# Swap by swap: a nanobody against DNA polymerase III subunit delta

The target is DNA polymerase III subunit delta from Alphaproteobacteria.

Target sequence: MSELFSLVAELRRPRLLIRAARAGLQEYNRNRDLKRLTRLADAPSPDRALRLLIEEEARIEATRKAGEAGYSLSRHIELLIAMMGELRLLPRPNGA

Starting nanobody, numbered sequentially along the chain: DVQLVESGGGLVQPGGSLRLSCAYSGSTSGISVMDWYRQAPGKERELVAGIELGSSGGADSTNYADSVKGRFTISRDSAKNTVYLQMNSLKPEDTAVYYCNALLVGDTSFAVYWGQGTQVTVSS

Co-folded model of the target and the binder:
Amino acid sequence: MSELFSLVAELRRPRLLIRAARAGLQEYNRNRDLKRLTRLADAPSPDRALRLLIEEEARIEATRKAGEAGYSLSRHIELLIAMMGELRLLPRPNGA
Amino acid sequence: DVQLVESGGGLVQPGGSLRLSCAYSGSTSGISVMDWYRQAPGKERELVAGIELGSSGGADSTNYADSVKGRFTISRDSAKNTVYLQMNSLKPEDTAVYYCNALLVGDTSFAVYWGQGTQVTVSS
């Protein structure tokens, strides 16, 4: 639970991606968006959603760094938006 | 490196009012969104109200859960580094621990910080 806050806080991504994700956060709707992003039938818990999003975002980031033709800028931004949105819902206290 | 301290909770009768405060300190220049959440015993935490802080002269933007619309108001005083939740017409179902959090967005990173919570009890 608490390690997700640290994992996300340690991520570094290009400034333009972070700015684009921040700008899109206001329009994020977890019930609409998570089904598509996680490919699950229903929106999962914030903890499960974040674990899936982090994994997929890391995969897309690797394609960006490798210069792969299949890299999707829009999907990368969508994943970062969802990570911001779900991180705000994640229960915080492991007792900290 | 951001610290949030909630205050203003207490015991109040149905129909009463309370004003919660969330004071933020530390490396706060990246704060982008501040939210109030609540969690009642045995229930999942739920969003109550949020405020997106205006950047570059833009106005703040607010949102509310349906269950509190018209009764609760979120606001901020940037000079005091504090976000408020004014809670009017309180009901027993508003009984919960109220938490504030902050989303910080830096140039290449983002993070969320949480406060410790403040208890609100609405009971006759």

Every structure here is a computer model, and every effect on binding is predicted from those models, not measured.

## Round 1: L103→M and V105→D

With L103→M and V105→D in CDR3, the design ranks far lower than the start, and both swaps are dropped. Originally, the binder's L103 rests against target R88, and V105 against target R22 and M84. The variant has no reliable pose. Putting a charge beside greasy M84 may be costly, but the two effects cannot be separated.

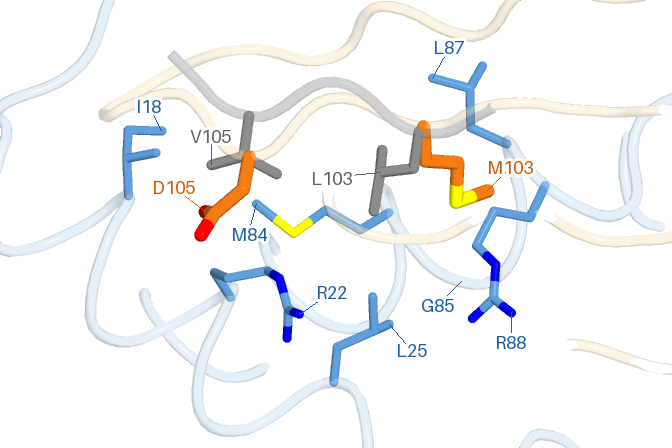
L103→M and V105→D overlaid on the earlier pose near target R22, M84 and R88, with old side chains gray, new ones orange and target residues blue. Each close-up shows one of several predicted models, with close polar atoms joined by dashes; the text counts only contacts that most of the models share.

## Round 2: S32→N

S32→N in CDR1 scores below the starting design, so serine stays. Both residues hydrogen-bond to target R22 and lie against it, but the binder's neighboring V33 loses touch with target R88. The longer asparagine may nudge the loop.

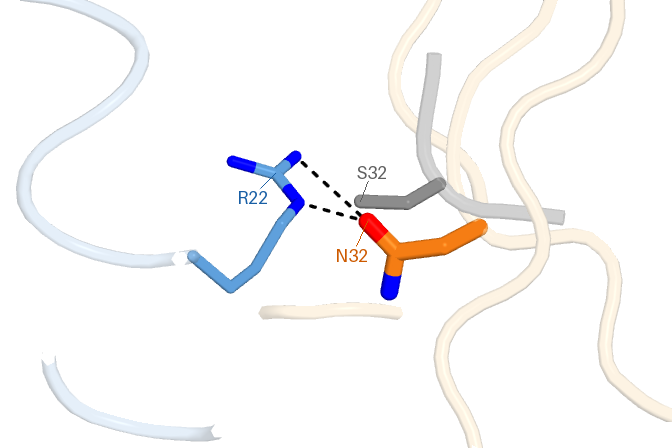
S32→N beside target R22.

## Round 3: M34→V and V112→L

The modelled interface improves with M34→V in CDR1 and V112→L in CDR3, making this the best design so far. Position 34 has no consistent target contact either way. L112 meets the same target residues as valine, F5, L87 and R88, and may fill that space more fully, though neither swap is tested alone. The binder's W114 also reaches target P93, while L103 slips off R88.

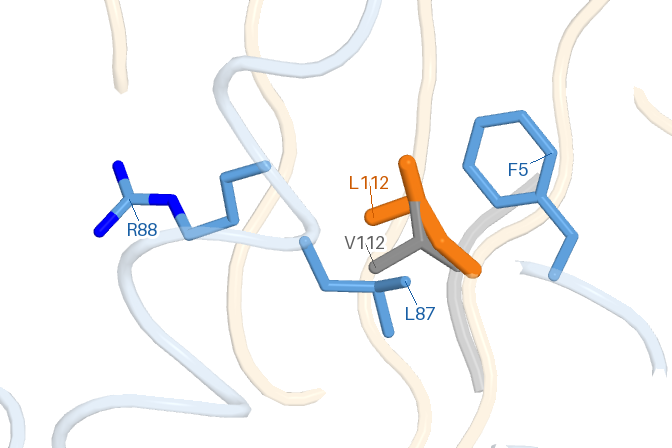
V112→L among target F5, L87 and R88.

## Round 4: F110→W

F110→W in CDR3 is strongly disfavored by the calculation and is discarded. Phenylalanine sits in a hydrophobic patch formed by target V8, I18, M83, M84 and L87. With tryptophan, the model finds no convincing placement for the binder, suggesting that the double ring is too large for the site.

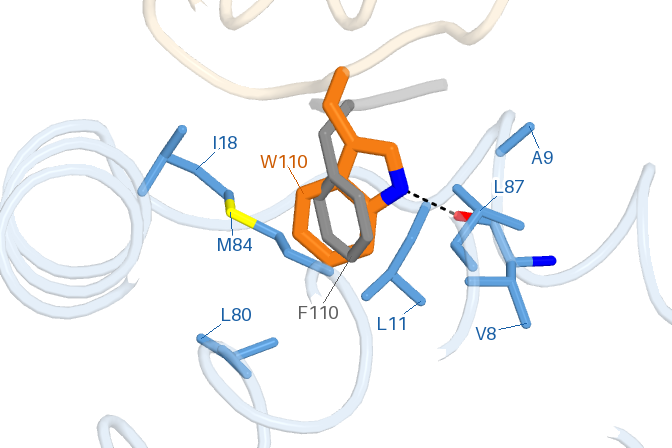
F110→W with target V8, I18, M84 and L87.

## Round 5: D35→E and S109→G

Together, D35→E in CDR1 and S109→G in CDR3 score far below the best design so far, and neither is kept. D35 forms a salt bridge with target R88, which the longer glutamate only grazes. S109 leans on target R12, whereas glycine just brushes L11 and I18. The binder's R45 also loses its hydrogen bond to the backbone of target L89. Either swap could be responsible.

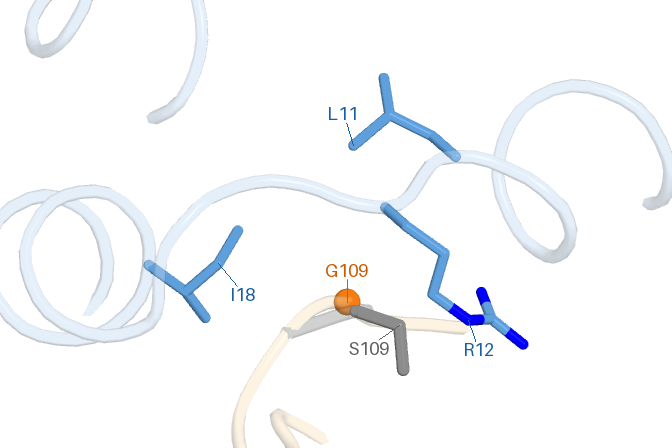
S109→G near target L11, R12 and I18.

## Round 6: T28→V and S55→E

T28→V in CDR1 and S55→E in CDR2 leave the ranking about level and are not adopted. Position 28 makes no lasting target contact before or after. S55 hardly reaches target R22, while glutamate forms a salt bridge with it. That brings no evident gain, perhaps because an exposed charge pair competes with water.

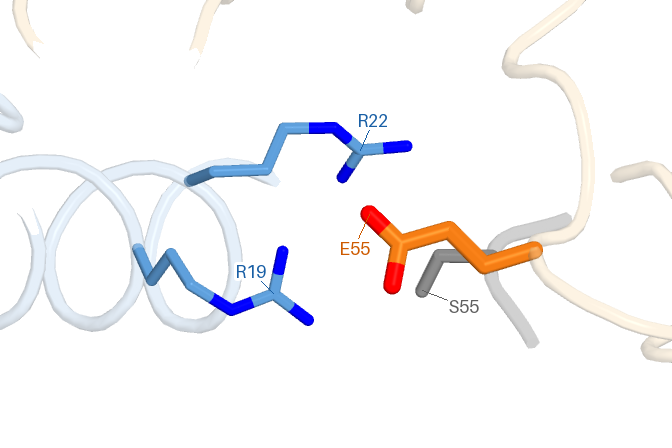
S55→E near target R19 and R22.

## Round 7: V33→A and L53→R

V33→A in CDR1 and L53→R in CDR2 are expected to enhance affinity, and both carry forward. Alanine still touches target R88, and position 53 still hydrogen-bonds to target R22 through its backbone, which needs no particular side chain. The new contacts come from the binder's E52, which gains packing against target L25, a hydrogen bond to the Q26 backbone and a salt bridge with R88. Either swap may help CDR2 settle closer.

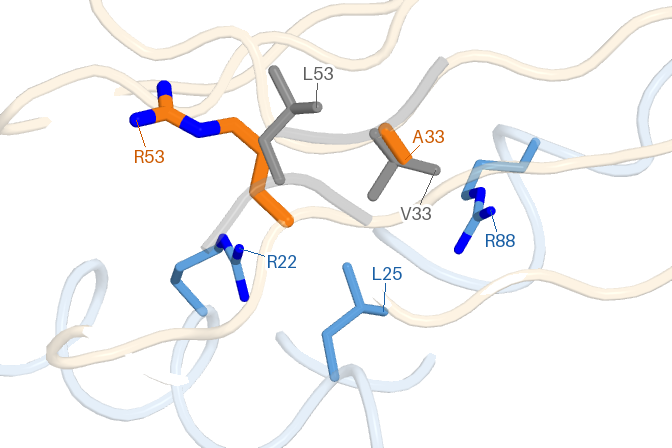
V33→A and L53→R with target R22, L25 and R88.

## Round 8: E52→M and F110→I

Combining E52→M in CDR2 with F110→I in CDR3 scores about the same as the best design so far, which stays in place. Methionine keeps the packing on target L25 and Q26 but gives up glutamate's hydrogen bond and salt bridge. Isoleucine holds on to target V8, I18 and M84 while losing L80, M83 and L87. A smaller hydrophobic residue seems tolerable at 110, although a gain from one swap could mask a loss from the other.

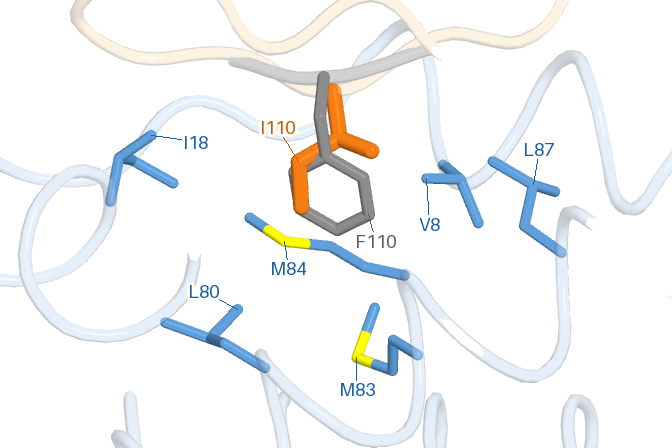
F110→I among target V8, I18, L80, M83, M84 and L87.

## Round 9: G54→S

The calculation is essentially indifferent to G54→S in CDR2, so glycine remains. Both residues only skim target R22 and Q26. The binder's S61 loses a hydrogen bond to Q26, at no apparent cost.

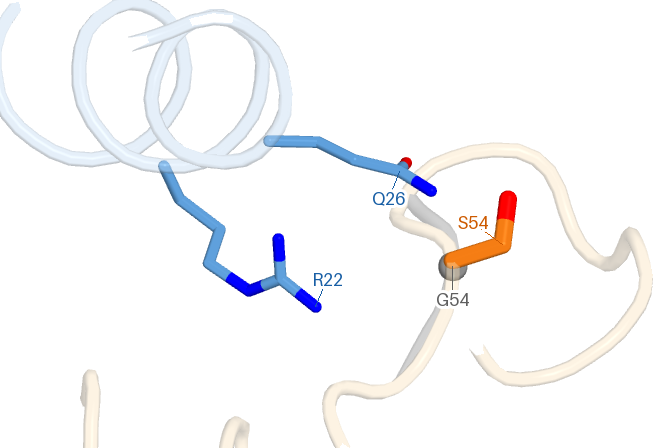
G54→S near target R22 and Q26.

## Round 10: S55→T

S55→T in CDR2 ranks alongside the best design so far and is set aside. Serine now lies against target A23, whereas threonine makes only glancing contact with R22. Taken with round 6, this suggests that little depends on position 55.

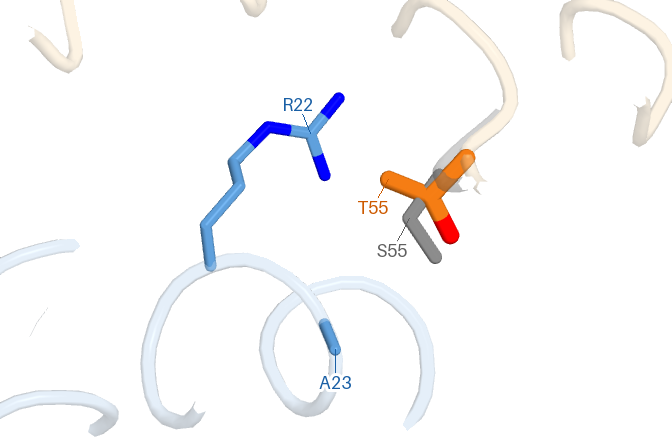
S55→T near target R22 and A23.

## Round 11: D35→S

The modelled interface deteriorates sharply with D35→S in CDR1, so aspartate is retained. The salt bridge to target R88 becomes a hydrogen bond from a neutral side chain, and the binder's R45 and E52 lose their bonds to the backbone of target L89 and Q26, respectively. This lone swap points to the value of the charge. Glutamate's poor contact in round 5 suggests that length matters too.

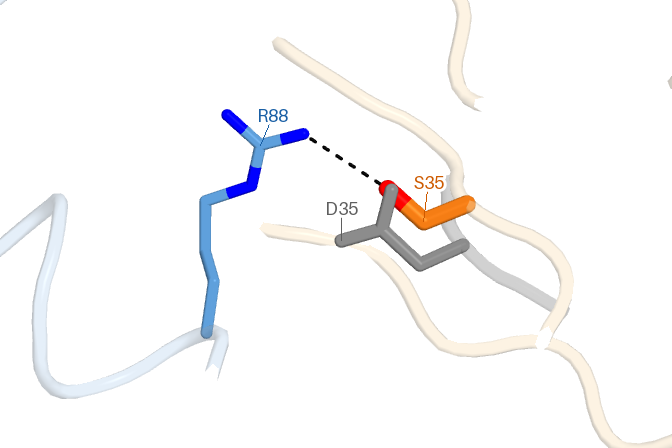
D35→S facing target R88.

## Round 12: E52→V

E52→V in CDR2 ranks higher and becomes the best design so far. Valine keeps the packing on target L25 and Q26, while shedding the hydrogen bond to Q26 and the salt bridge to R88. Elsewhere, the binder's A59 gains a backbone hydrogen bond to Q26, and L103 meets target M84. A compact nonpolar residue may suit the surface by L25 better than a charge that must give up water, especially with D35 already pairing with R88.

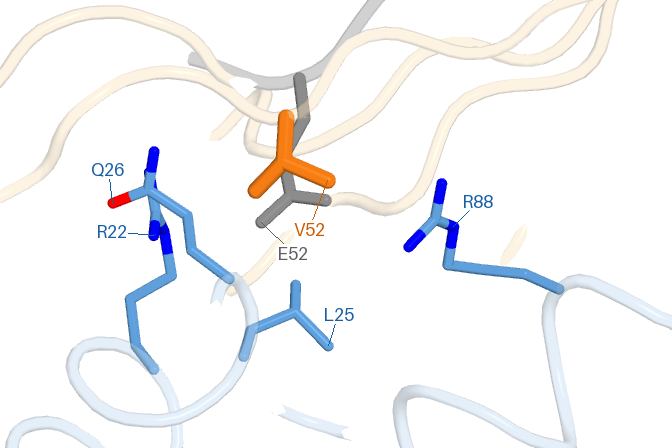
E52→V with target R22, L25, Q26 and R88.

## Round 13: A33→I

A33→I in CDR1 is expected to reduce affinity substantially, and alanine stays. Isoleucine touches target R22 as well as R88, but the binder's V52 leaves target L25, R53 loses its backbone bond to R22, and R45 comes off P91. The extra bulk probably wedges the surfaces apart, consistent with smaller alanine replacing valine in round 7.

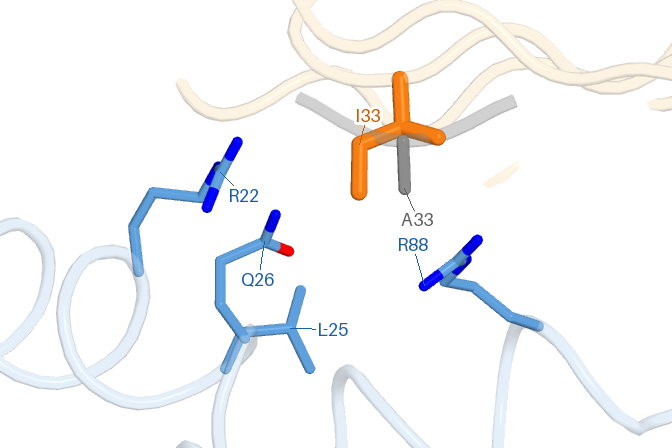
A33→I among target R22, L25, Q26 and R88.

## Round 14: R53→K and L103→R

With R53→K in CDR2 and L103→R in CDR3, the design scores far below the best so far and is not pursued. Beforehand, R53 bonds through its backbone to target R22, and L103 lies against target M84 and R88. Afterward, no dependable pose emerges. Lysine preserves the charge at 53, so a new positive charge beside R88 is the likelier culprit, though it is not tested alone.

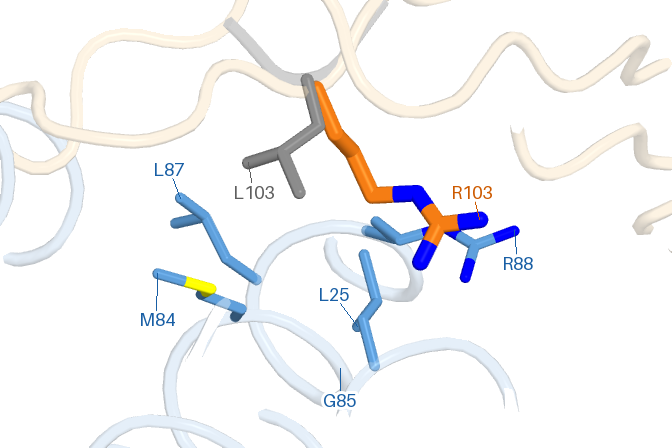
L103→R overlaid on the earlier pose near target M84, L87 and R88.

## Round 15: S32→K and F110→H

The calculation heavily disfavors S32→K in CDR1 paired with F110→H in CDR3, and both are left behind. S32 hydrogen-bonds to target R22 and F110 fills the hydrophobic patch, but the variant cannot be placed with confidence. Lysine could repel R22, and polar histidine could be a poor match for target V8, I18 and L87. Either might be enough.

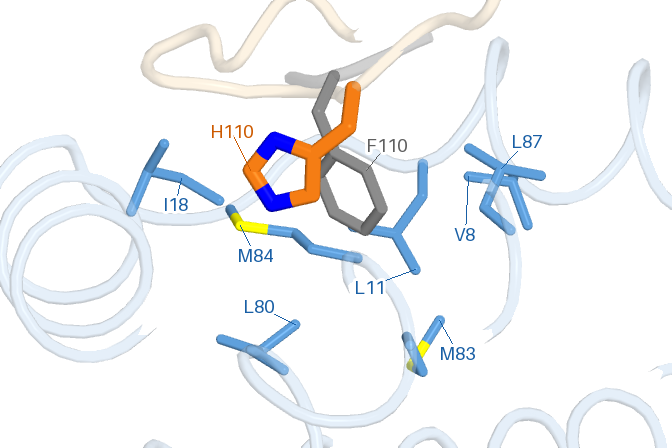
F110→H overlaid on the earlier pose among target V8, I18, M83, M84 and L87.

## Round 16: L103→N and T108→V

L103→N and T108→V, both in CDR3, rank much lower and are rejected. L103 contacts target M84 and R88, while T108 rests on target R13 and shares a backbone-to-backbone hydrogen bond with it. The variant's pose is too uncertain to read. Valine could in principle keep that bond, so losing leucine's nonpolar packing is a plausible but unproven cause.

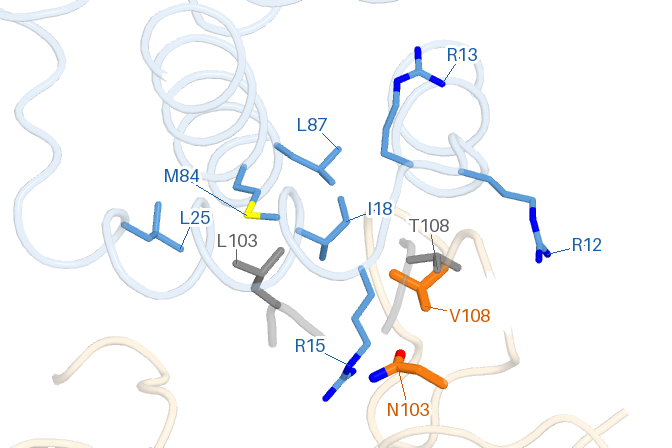
L103→N and T108→V near target R12, R13, M84 and L87.

## The final design

The best design overall comes from round 12 and carries V33→A, M34→V, E52→V, L53→R and V112→L. It ranks far higher than the start, and its interface is predicted with confidence.

Final sequence: DVQLVESGGGLVQPGGSLRLSCAYSGSTSGISAVDWYRQAPGKERELVAGIVRGSSGGADSTNYADSVKGRFTISRDSAKNTVYLQMNSLKPEDTAVYYCNALLVGDTSFALYWGQGTQVTVSS

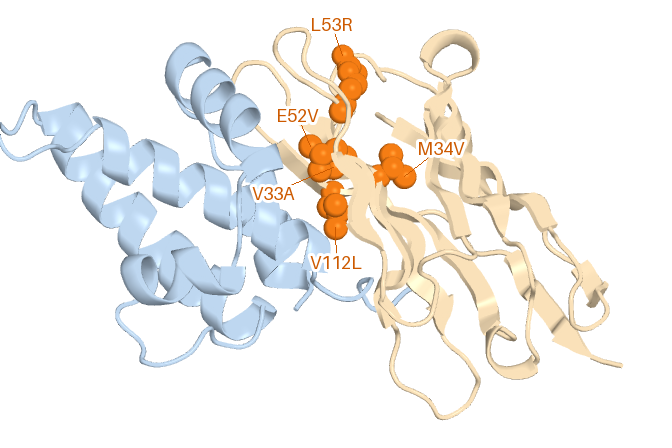
The final complex, with the target pale blue, the binder pale orange and side chains that differ from the start as orange spheres.

## What this target wants

The predictions favor hydrophobic CDR3 side chains against the target's nonpolar surface: F110 in the patch around V8, I18, M83, M84 and L87, L112 against F5 and L87, and L103 and V105 by M84. Tryptophan at 110 is strongly disfavored. So is every variant that replaces L103, although each also carries another swap.

At target R88, the calculation prefers the binder's short, acidic D35, with a small alanine at 33. It also favors serine at 32 against target R22, and compact, nonpolar valine at 52 against L25 and Q26. The binder's framework residues Y37, R45 and W114 contact the target from R88 to P93, but no swap tests them.

Positions 54 and 55 look tolerant and offer little predicted gain. The models argue against adding bulk at 32 or 33, removing the charge at 35 and, more tentatively, putting polar or charged groups into the hydrophobic CDR3 contacts. An extra salt bridge is no guarantee of a better predicted interface.